The surface this nanobody covers on UPF0125 protein E6H57_08015, from Pseudomonadota, takes in a strand, a helical patch and neighbouring loops. Every structure here is computed, and every effect on binding is a prediction rather than a measurement.

The target, possibly one domain of the protein: MATIRVEVVYARPEGADAVTVRLASDATVADALVASGILQRHPEALGSKVGIFGKLVAHDVRIADGDRVEIYRPLAIDPKEARRARAKQSKAARARRKRVR

The starting nanobody: QVQLQESGGGLVQPGGSLRLSCAASGSTSNILFMGWYRQTPGNQRELVATILSDGGTIYADSLKGRFTISRENAENTVYLQMNSLKPEDTAIYYCKYLRQVGEPEFAAYWGQGTQVTVSS

Computed backbone of the complex, before any changes:
């Protein structure tokens, strides 16, 4: 059975946790998250949004060999940061507005 | 080598509830997580919920608050409690698990599916 290599990254200002895993070729984002162990090491990231190459992706999206799954840091409850985050997302993810994190 | 048995599907009226179960048998050592996916005709399977070995859960955003995943650790069984069912929840529900087969290699296994139909 062919396998794919996927990197899962959770980056914070103080550093990054990055893990490479090998999965079946039909693997999804959820599979990569679970297999990486990152959510257990960083419980605050549970339920966080994820992206591939800067695009938000759903957890059931199929991944490909060489993909880098990025776990986004939870939004801080800082009005300036919340406004900037919403401005960045307005073109691609307008329907997914966040009010509180 | 590993078999997944889903049960609990059926016909239910809108607003009703169902509880799905998935039991793993065979070579069940090293099961890391189990989850539920669903599929409607013409679409790919989509995530419903997954539960981690430590009890952490991930839910599809559109289903939050209506569905609850839980796990019976001693039996390698996961459950999906579905409340306030709507016609758009009509689908075949599949369970899935990951098993570590090497480091860092993982394999996914799927059940046969159980039909849930929400119709008056």
């Amino acid at each position: 059975m062919a396998t794919i290599r996927v990197e899962v990254v959770y980056a914070r200002p103080e550093g990054a946790d990055a893990v490479t895993v090998r999965l079946a070729s039909d693997a999804t984002v959820a599979d990569a998250l679970v297999a990486s162990g990152i959510l257990q090491r960083h419980p605050e990231a549970l339920g966080s949004k994820v992206g591939i190459f800067g695009k938000l992706v759903a957890h059931d999206v199929r991944i490909a060999d060489g993909d880098r799954v990025e776990i986004y840091r939870p939004l801080a409850i800082d009005p300036k940061e919340a406004r900037r985050a919403r401005a960045k997302q307005s073109k691609a993810a307008r329907a997914r507005r966040k009010r509180v994190r | 080598q590993v078999q997944l048995q889903e049960s609990g599907g059926g016909l239910v009226q809108p607003g009703g509830s169902l509880r799905l179960s998935c039991a793993a048998s065979g070579s069940t050592s090293n099961i890391l997580f189990m989850g539920w996916y669903r599929q409607t005709p013409g679409n790919q399977r989509e995530l419903v919920a997954t539960i981690l070995s430590d009890g952490g859960t991930i839910y599809a955003d559109s289903l939050k608050g209506r569905f609850t995943i839980s796990r019976e650790n001693a039996e390698n069984t996961v459950y999906l409690q579905m409340n306030s069912l709507k016609p758009e929840d009509t689908a075949i529900y599949y369970c899935k698990y990951l098993r570590q087969v090497g480091e860092p290699e993982f394999a996914a296994y799927w059940g046969q599916g159980t039909q849930v139909t929400v119709s008056s």

Numbering runs sequentially along each chain, not by an antibody scheme. Each round swaps binder residues in the parent, the best design so far, and is compared with it.

Q: What happens with Leu32 to Met in CDR1, plus Phe106 to Tyr and Ala108 to His in CDR3?

A: Predicted binding is stronger, and this becomes the parent. Tyr106 keeps phenylalanine's packing on target Val21, Leu23 and Ala35 and its backbone pairing with Arg22, adding a hydrogen bond to the Ala35 backbone. Where alanine had no lasting contact, His108 hydrogen-bonds to target Asp26 and Asp31. Met32 only grazes target Val34. The new polar contacts probably help, though no swap is isolated.

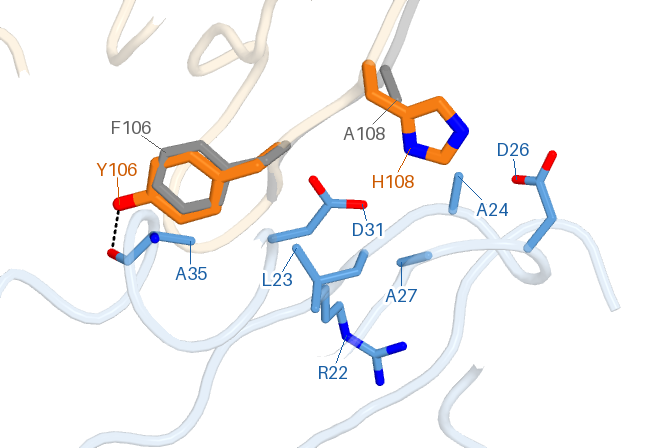
Phe106 to Tyr and Ala108 to His near target Asp26, Asp31 and Ala35, with old side chains gray, new ones orange and target residues blue. Dashes in these pictures mark polar contacts in a single prediction; a bond that most other predictions lack is treated as absent in the text.

Q: What about Thr57 to Ile in CDR2 with Arg99 to Gln in CDR3?

A: The pair is expected to reduce affinity sharply, and no reliable complex emerges. Thr57 only brushes target Leu46 and Arg99 has no settled partner, so the contacts do not explain the loss.

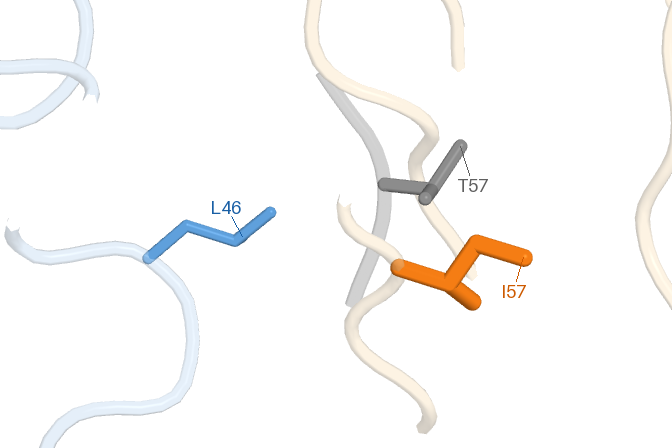
Thr57 to Ile beside target Leu46.

Q: How does CDR1 take Asn30 to Gly and Phe33 to Ser?

A: Predicted binding is much stronger, and both swaps are carried forward. Position 30 stays out of steady contact, while Ser33 rests on target Val34 as phenylalanine did. Less bulk or a more flexible loop may improve the fit, but the contacts show no clear cause.

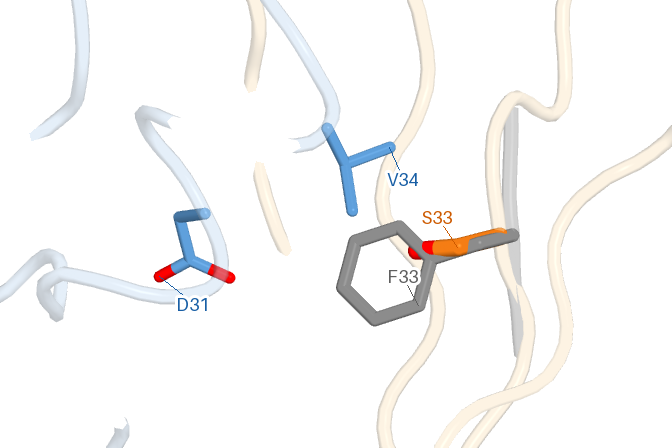
Phe33 to Ser near target Asp31 and Val34.

Q: Suppose we make Asp54 to Tyr, Gly56 to Leu and Ile58 to Tyr in CDR2, with Tyr106 to Phe?

A: This is predicted to destabilize the complex, so the parent stays. Tyr54 adds contact with target Leu39 and a hydrogen bond to the Gln40 backbone, Leu56 packs against Leu46, and Tyr58 stays on His59. However, Phe106 cannot hydrogen-bond to target Ala35, and binder Tyr37 and Ser53 lose their bonds to target Thr28 and Gln40. These losses may outweigh the extra packing.

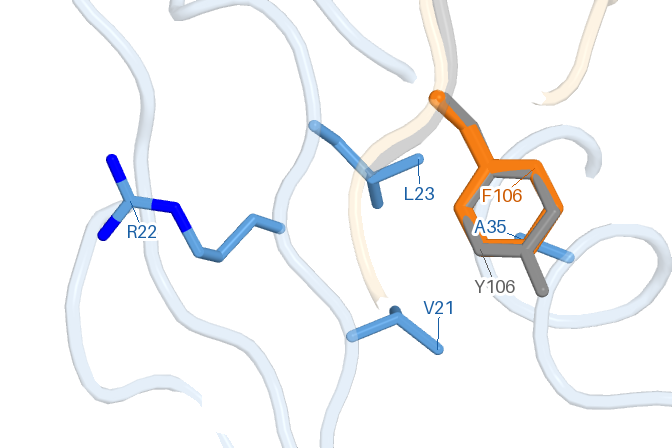
Tyr106 to Phe among target Val21, Arg22, Leu23 and Ala35.

Q: What follows from Ser53 to His and Ile58 to Leu?

A: Predicted binding is essentially unchanged, and the parent is kept. His53 gives up serine's hydrogen bond to target Gln40, and position 58 moves from target His59 to Leu46. This part of CDR2 seems to have some latitude.

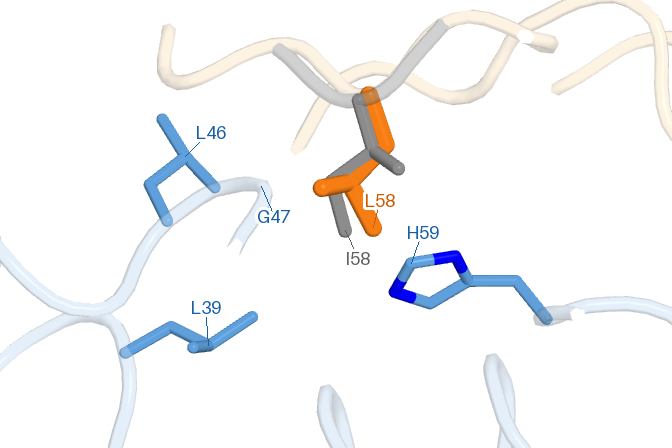
Ile58 to Leu near target Leu46 and His59.

Q: And Asp54 to Ser, Gly56 to Arg, Ile58 to Val and Lys96 to Tyr?

A: These are expected to reduce affinity greatly, leaving no dependable pose. The CDR2 swaps alter residues beside target Gln40, Leu46 and His59. In CDR3, tyrosine cannot replace the salt bridge from Lys96 to target Asp31, a plausible cause among several.

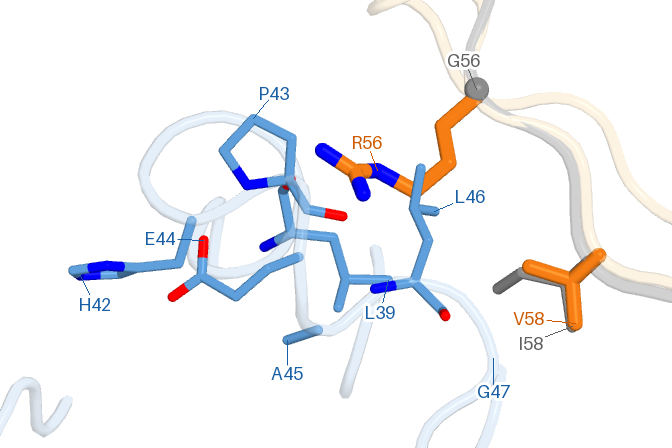
Ile58 to Val and Gly56 to Arg, laid onto the parent's pose, near target Leu39 and Leu46.

Q: Where do Ile31 to Ser, Leu52 to Met, Pro104 to Arg and Glu105 to Leu take us?

A: They are predicted to stabilize the complex, giving a new parent. Flexible Met52 retains leucine's packing on target Val34 and Leu39, and binder position 31 still has no steady contact. Arg104 loses proline's packing on target Val21 but preserves the backbone bond to Arg22, against which Leu105 lies as glutamate did. Binder Ser53 and Leu98 let go of target Gln40 and Ala35 respectively. The contacts leave the gain unexplained.

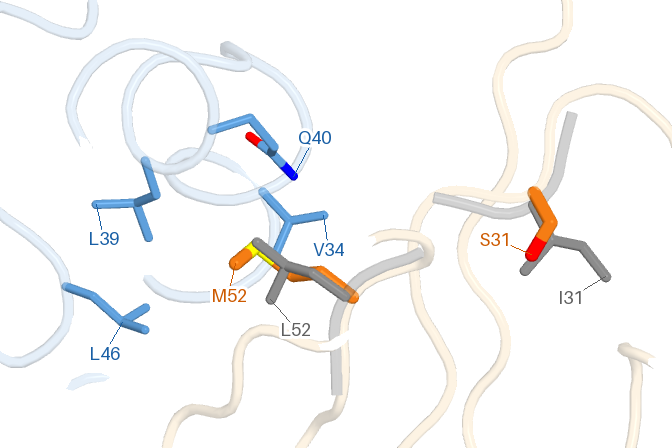
Leu52 to Met and Ile31 to Ser, with target Val34, Leu39 and Gln40.

Q: What do Ser33 to Gly, Gly56 to Ser and Tyr106 to Asn do?

A: Predicted binding is weaker, and none is kept. Gly33 nearly loses target Val34. Asn106 gains a hydrogen bond to the target's Arg22 backbone but forfeits the Val21 packing and the bond to Ala35. Ser56 settles on target Leu46 and a few contacts appear elsewhere, apparently too little to compensate.

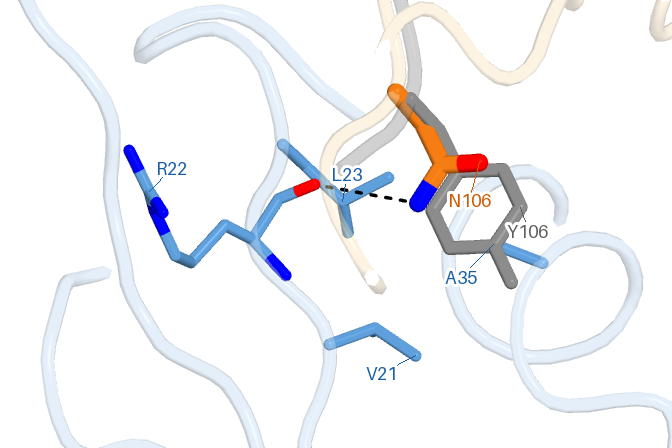
Tyr106 to Asn beside target Val21, Arg22 and Ala35.

Q: How about Met52 to Ile, Ile58 to His, Leu98 to Thr and Leu105 to Arg?

A: The set is predicted to destabilize the complex severely, with no trustworthy pose. In the parent, Met52 and Leu98 both cover target Val34, which shorter, beta-branched side chains may do poorly. Arg105 could also repel target Arg22, and His58 changes the partner of target His59.

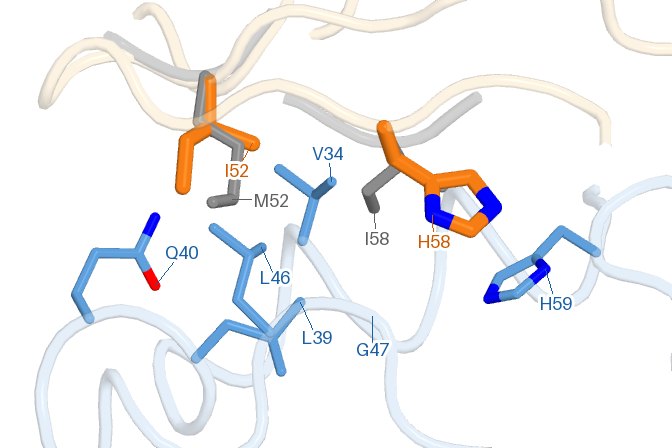
Met52 to Ile and Ile58 to His, laid onto the parent's pose, near target Val34, Leu39 and His59.

Q: What if we make Ser33 to Asp, Asp54 to Glu, Leu98 to Ala and Leu105 to Ala?

A: Predicted binding is far weaker, and no convincing arrangement is found. The alanines remove side chains that lay on target Asp31, Val34 and Arg22. Asp33 would put a charge against nonpolar Val34, near acidic Asp31, which is probably unfavorable too.

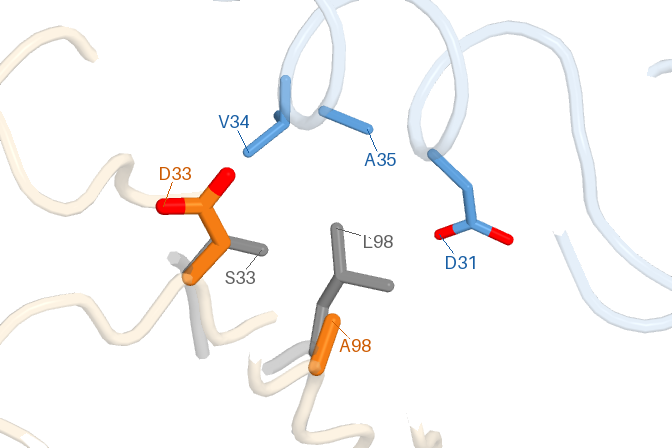
Leu98 to Ala and Ser33 to Asp, laid onto the parent's pose, by target Asp31 and Val34.

Q: Now consider Thr57 to Leu, Leu98 to His, Leu105 to Glu and His108 to Asp?

A: A large drop in affinity is expected, and the pose becomes uncertain. His108 hydrogen-bonds to target Asp26 in the parent, so Asp108 would likely trade that bond for repulsion. His98 also makes the contact with target Val34 more polar.

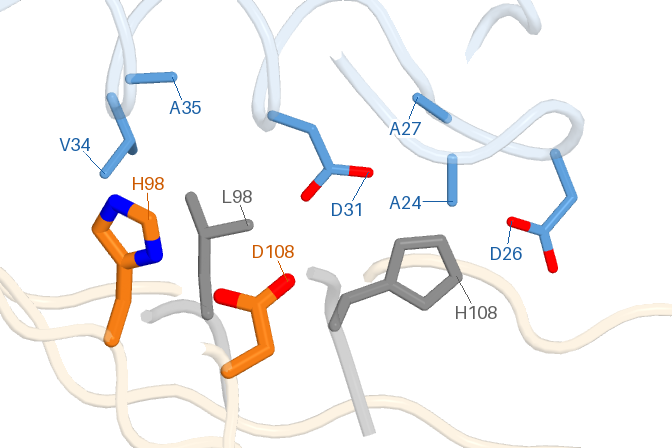
Leu98 to His and His108 to Asp near target Asp26, Asp31 and Val34.

Q: What comes of Met32 to Leu, Met52 to Phe, Arg104 to Pro and Tyr106 to Phe?

A: They are expected to reduce affinity, so the parent stands. Phe52 additionally reaches target Gln40 and Leu46, and Pro104 regains Val21. Yet Leu32 only skims target Val34 and Ala35, where methionine packed, Phe106 loses the Ala35 hydrogen bond, and Leu98 leaves Asp31. Broader contact in one place does not seem to repay these losses.

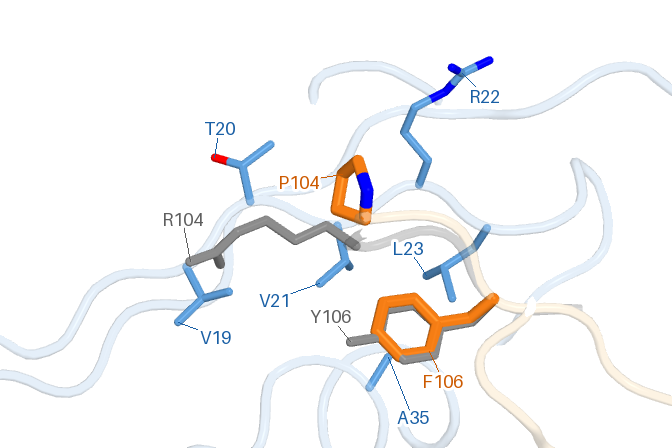
Tyr106 to Phe and Arg104 to Pro along target Val21, Arg22 and Leu23.

Q: How does CDR3 respond to Lys96 to Ser, Leu98 to Pro and Tyr106 to Phe?

A: Predicted binding is much weaker, with no credible pose. The salt bridge to target Asp31 and the hydroxyl that bonds to Ala35 are both removed, and proline may distort the loop. Earlier Phe106 variants still docked, which points toward positions 96 and 98.

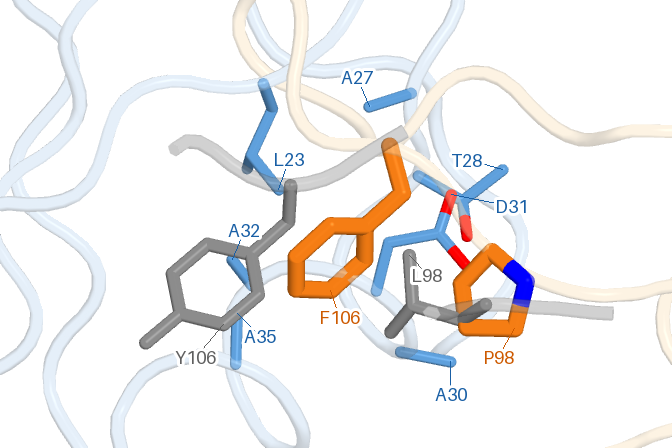
Tyr106 to Phe and Leu98 to Pro, laid onto the parent's pose, near target Leu23, Asp31 and Ala35.

Q: What about Asp54 to Glu, Lys96 to Val, Leu98 to Arg and His108 to Tyr?

A: Marked destabilization of the complex is predicted, and its geometry is unresolved. Valine cannot pair with target Asp31, and Arg98 evidently offers no rescue despite its charge. Tyr108 may also be too long to copy histidine's bond to target Asp26.

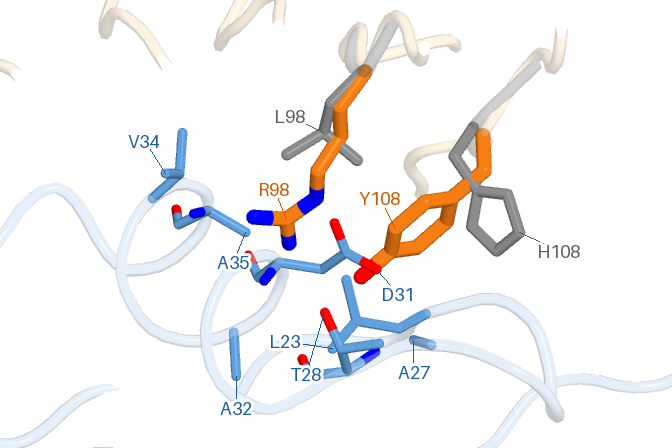
His108 to Tyr and Leu98 to Arg, laid onto the parent's pose, near target Ala27, Asp31 and Val34.

Q: What results from Asp54 to Tyr, Leu105 to Trp and Tyr106 to Leu?

A: This is expected to reduce affinity substantially. Tyr54 gains hydrogen bonds to the backbone of target Leu39 and Gln40, and Trp105 spreads from Arg22 onto Met1 and Thr3. Leu106, though, loses target Val21, Leu23 and the Ala35 hydrogen bond, suggesting that filling this spot matters more than the added contacts.

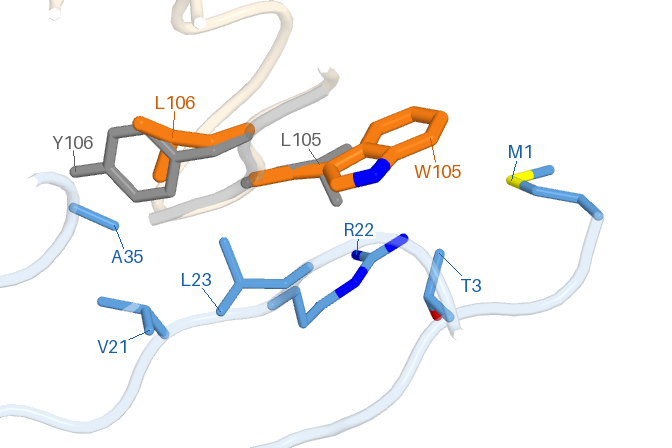
Tyr106 to Leu and Leu105 to Trp, with target Met1, Thr3, Val21 and Leu23.

Q: And Met52 to Gly with Leu105 to Phe?

A: Predicted binding is far weaker, without a well-defined complex. Glycine removes the side chain covering target Val34 and Leu39. That is the likelier cause, although the ring introduced beside target Arg22 may contribute.

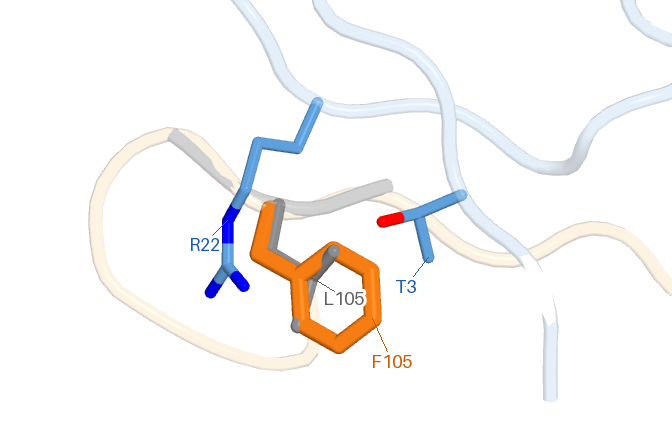
Leu105 to Phe near target Thr3 and Arg22.

Q: What do Met32 to Leu and His108 to Leu bring?

A: They are predicted to destabilize the complex greatly. Leu108 lies against target Ala24, Asp26, Ala27 and Asp31 but cannot hydrogen-bond, and covering carboxylates with a nonpolar group is probably costly. Leu32 again loosens from target Val34 and Ala35, and Leu98 slips off Asp31.

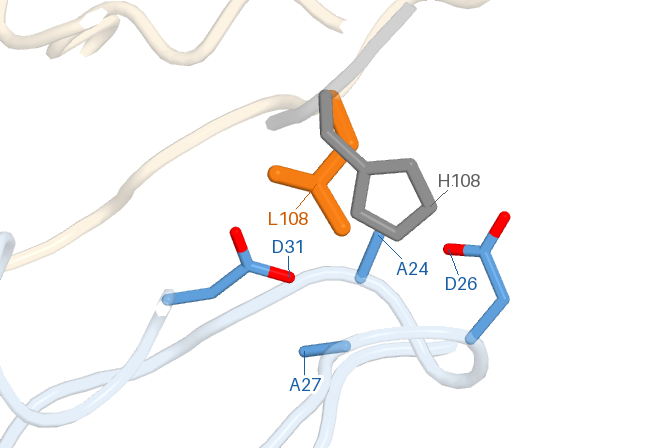
His108 to Leu, with the parent laid onto the new pose, near target Asp26, Ala27 and Asp31.

The best design comes from round seven and carries the swaps of rounds one, three and seven. Its predicted binding is much stronger than the start's, with a confidently modelled interface.

Its sequence is: QVQLQESGGGLVQPGGSLRLSCAASGSTSGSMSMGWYRQTPGNQRELVATIMSDGGTIYADSLKGRFTISRENAENTVYLQMNSLKPEDTAIYYCKYLRQVGERLYAHYWGQGTQVTVSS

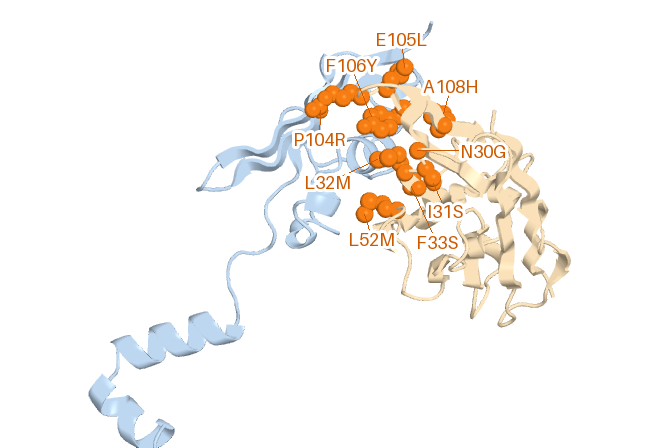
The final complex, target pale blue and binder pale orange, with side chains that differ from the start as orange spheres.

So what does this target want? Since swaps always came in groups, each preference is an inference. Along the target's strand, the predictions favor backbone pairing with Arg22 from binder positions 104 and 106, with Tyr106 covering Val21 and Leu23 and hydrogen-bonding to Ala35. The target's acidic Asp31 and Asp26 suit the positive charge of Lys96 and a polar His108. Its nonpolar Val34, Ala35 and Leu39 suit binder Met32, Met52 and Leu98, alongside a small, uncharged Ser33.

The predictions argue against removing the charge at 96, replacing Leu98, stripping the side chain from 52, dropping the hydroxyl or ring at 106, and placing acidic or purely nonpolar residues at 108. Extra bulk around the rim is not predicted to make up for losses at these positions.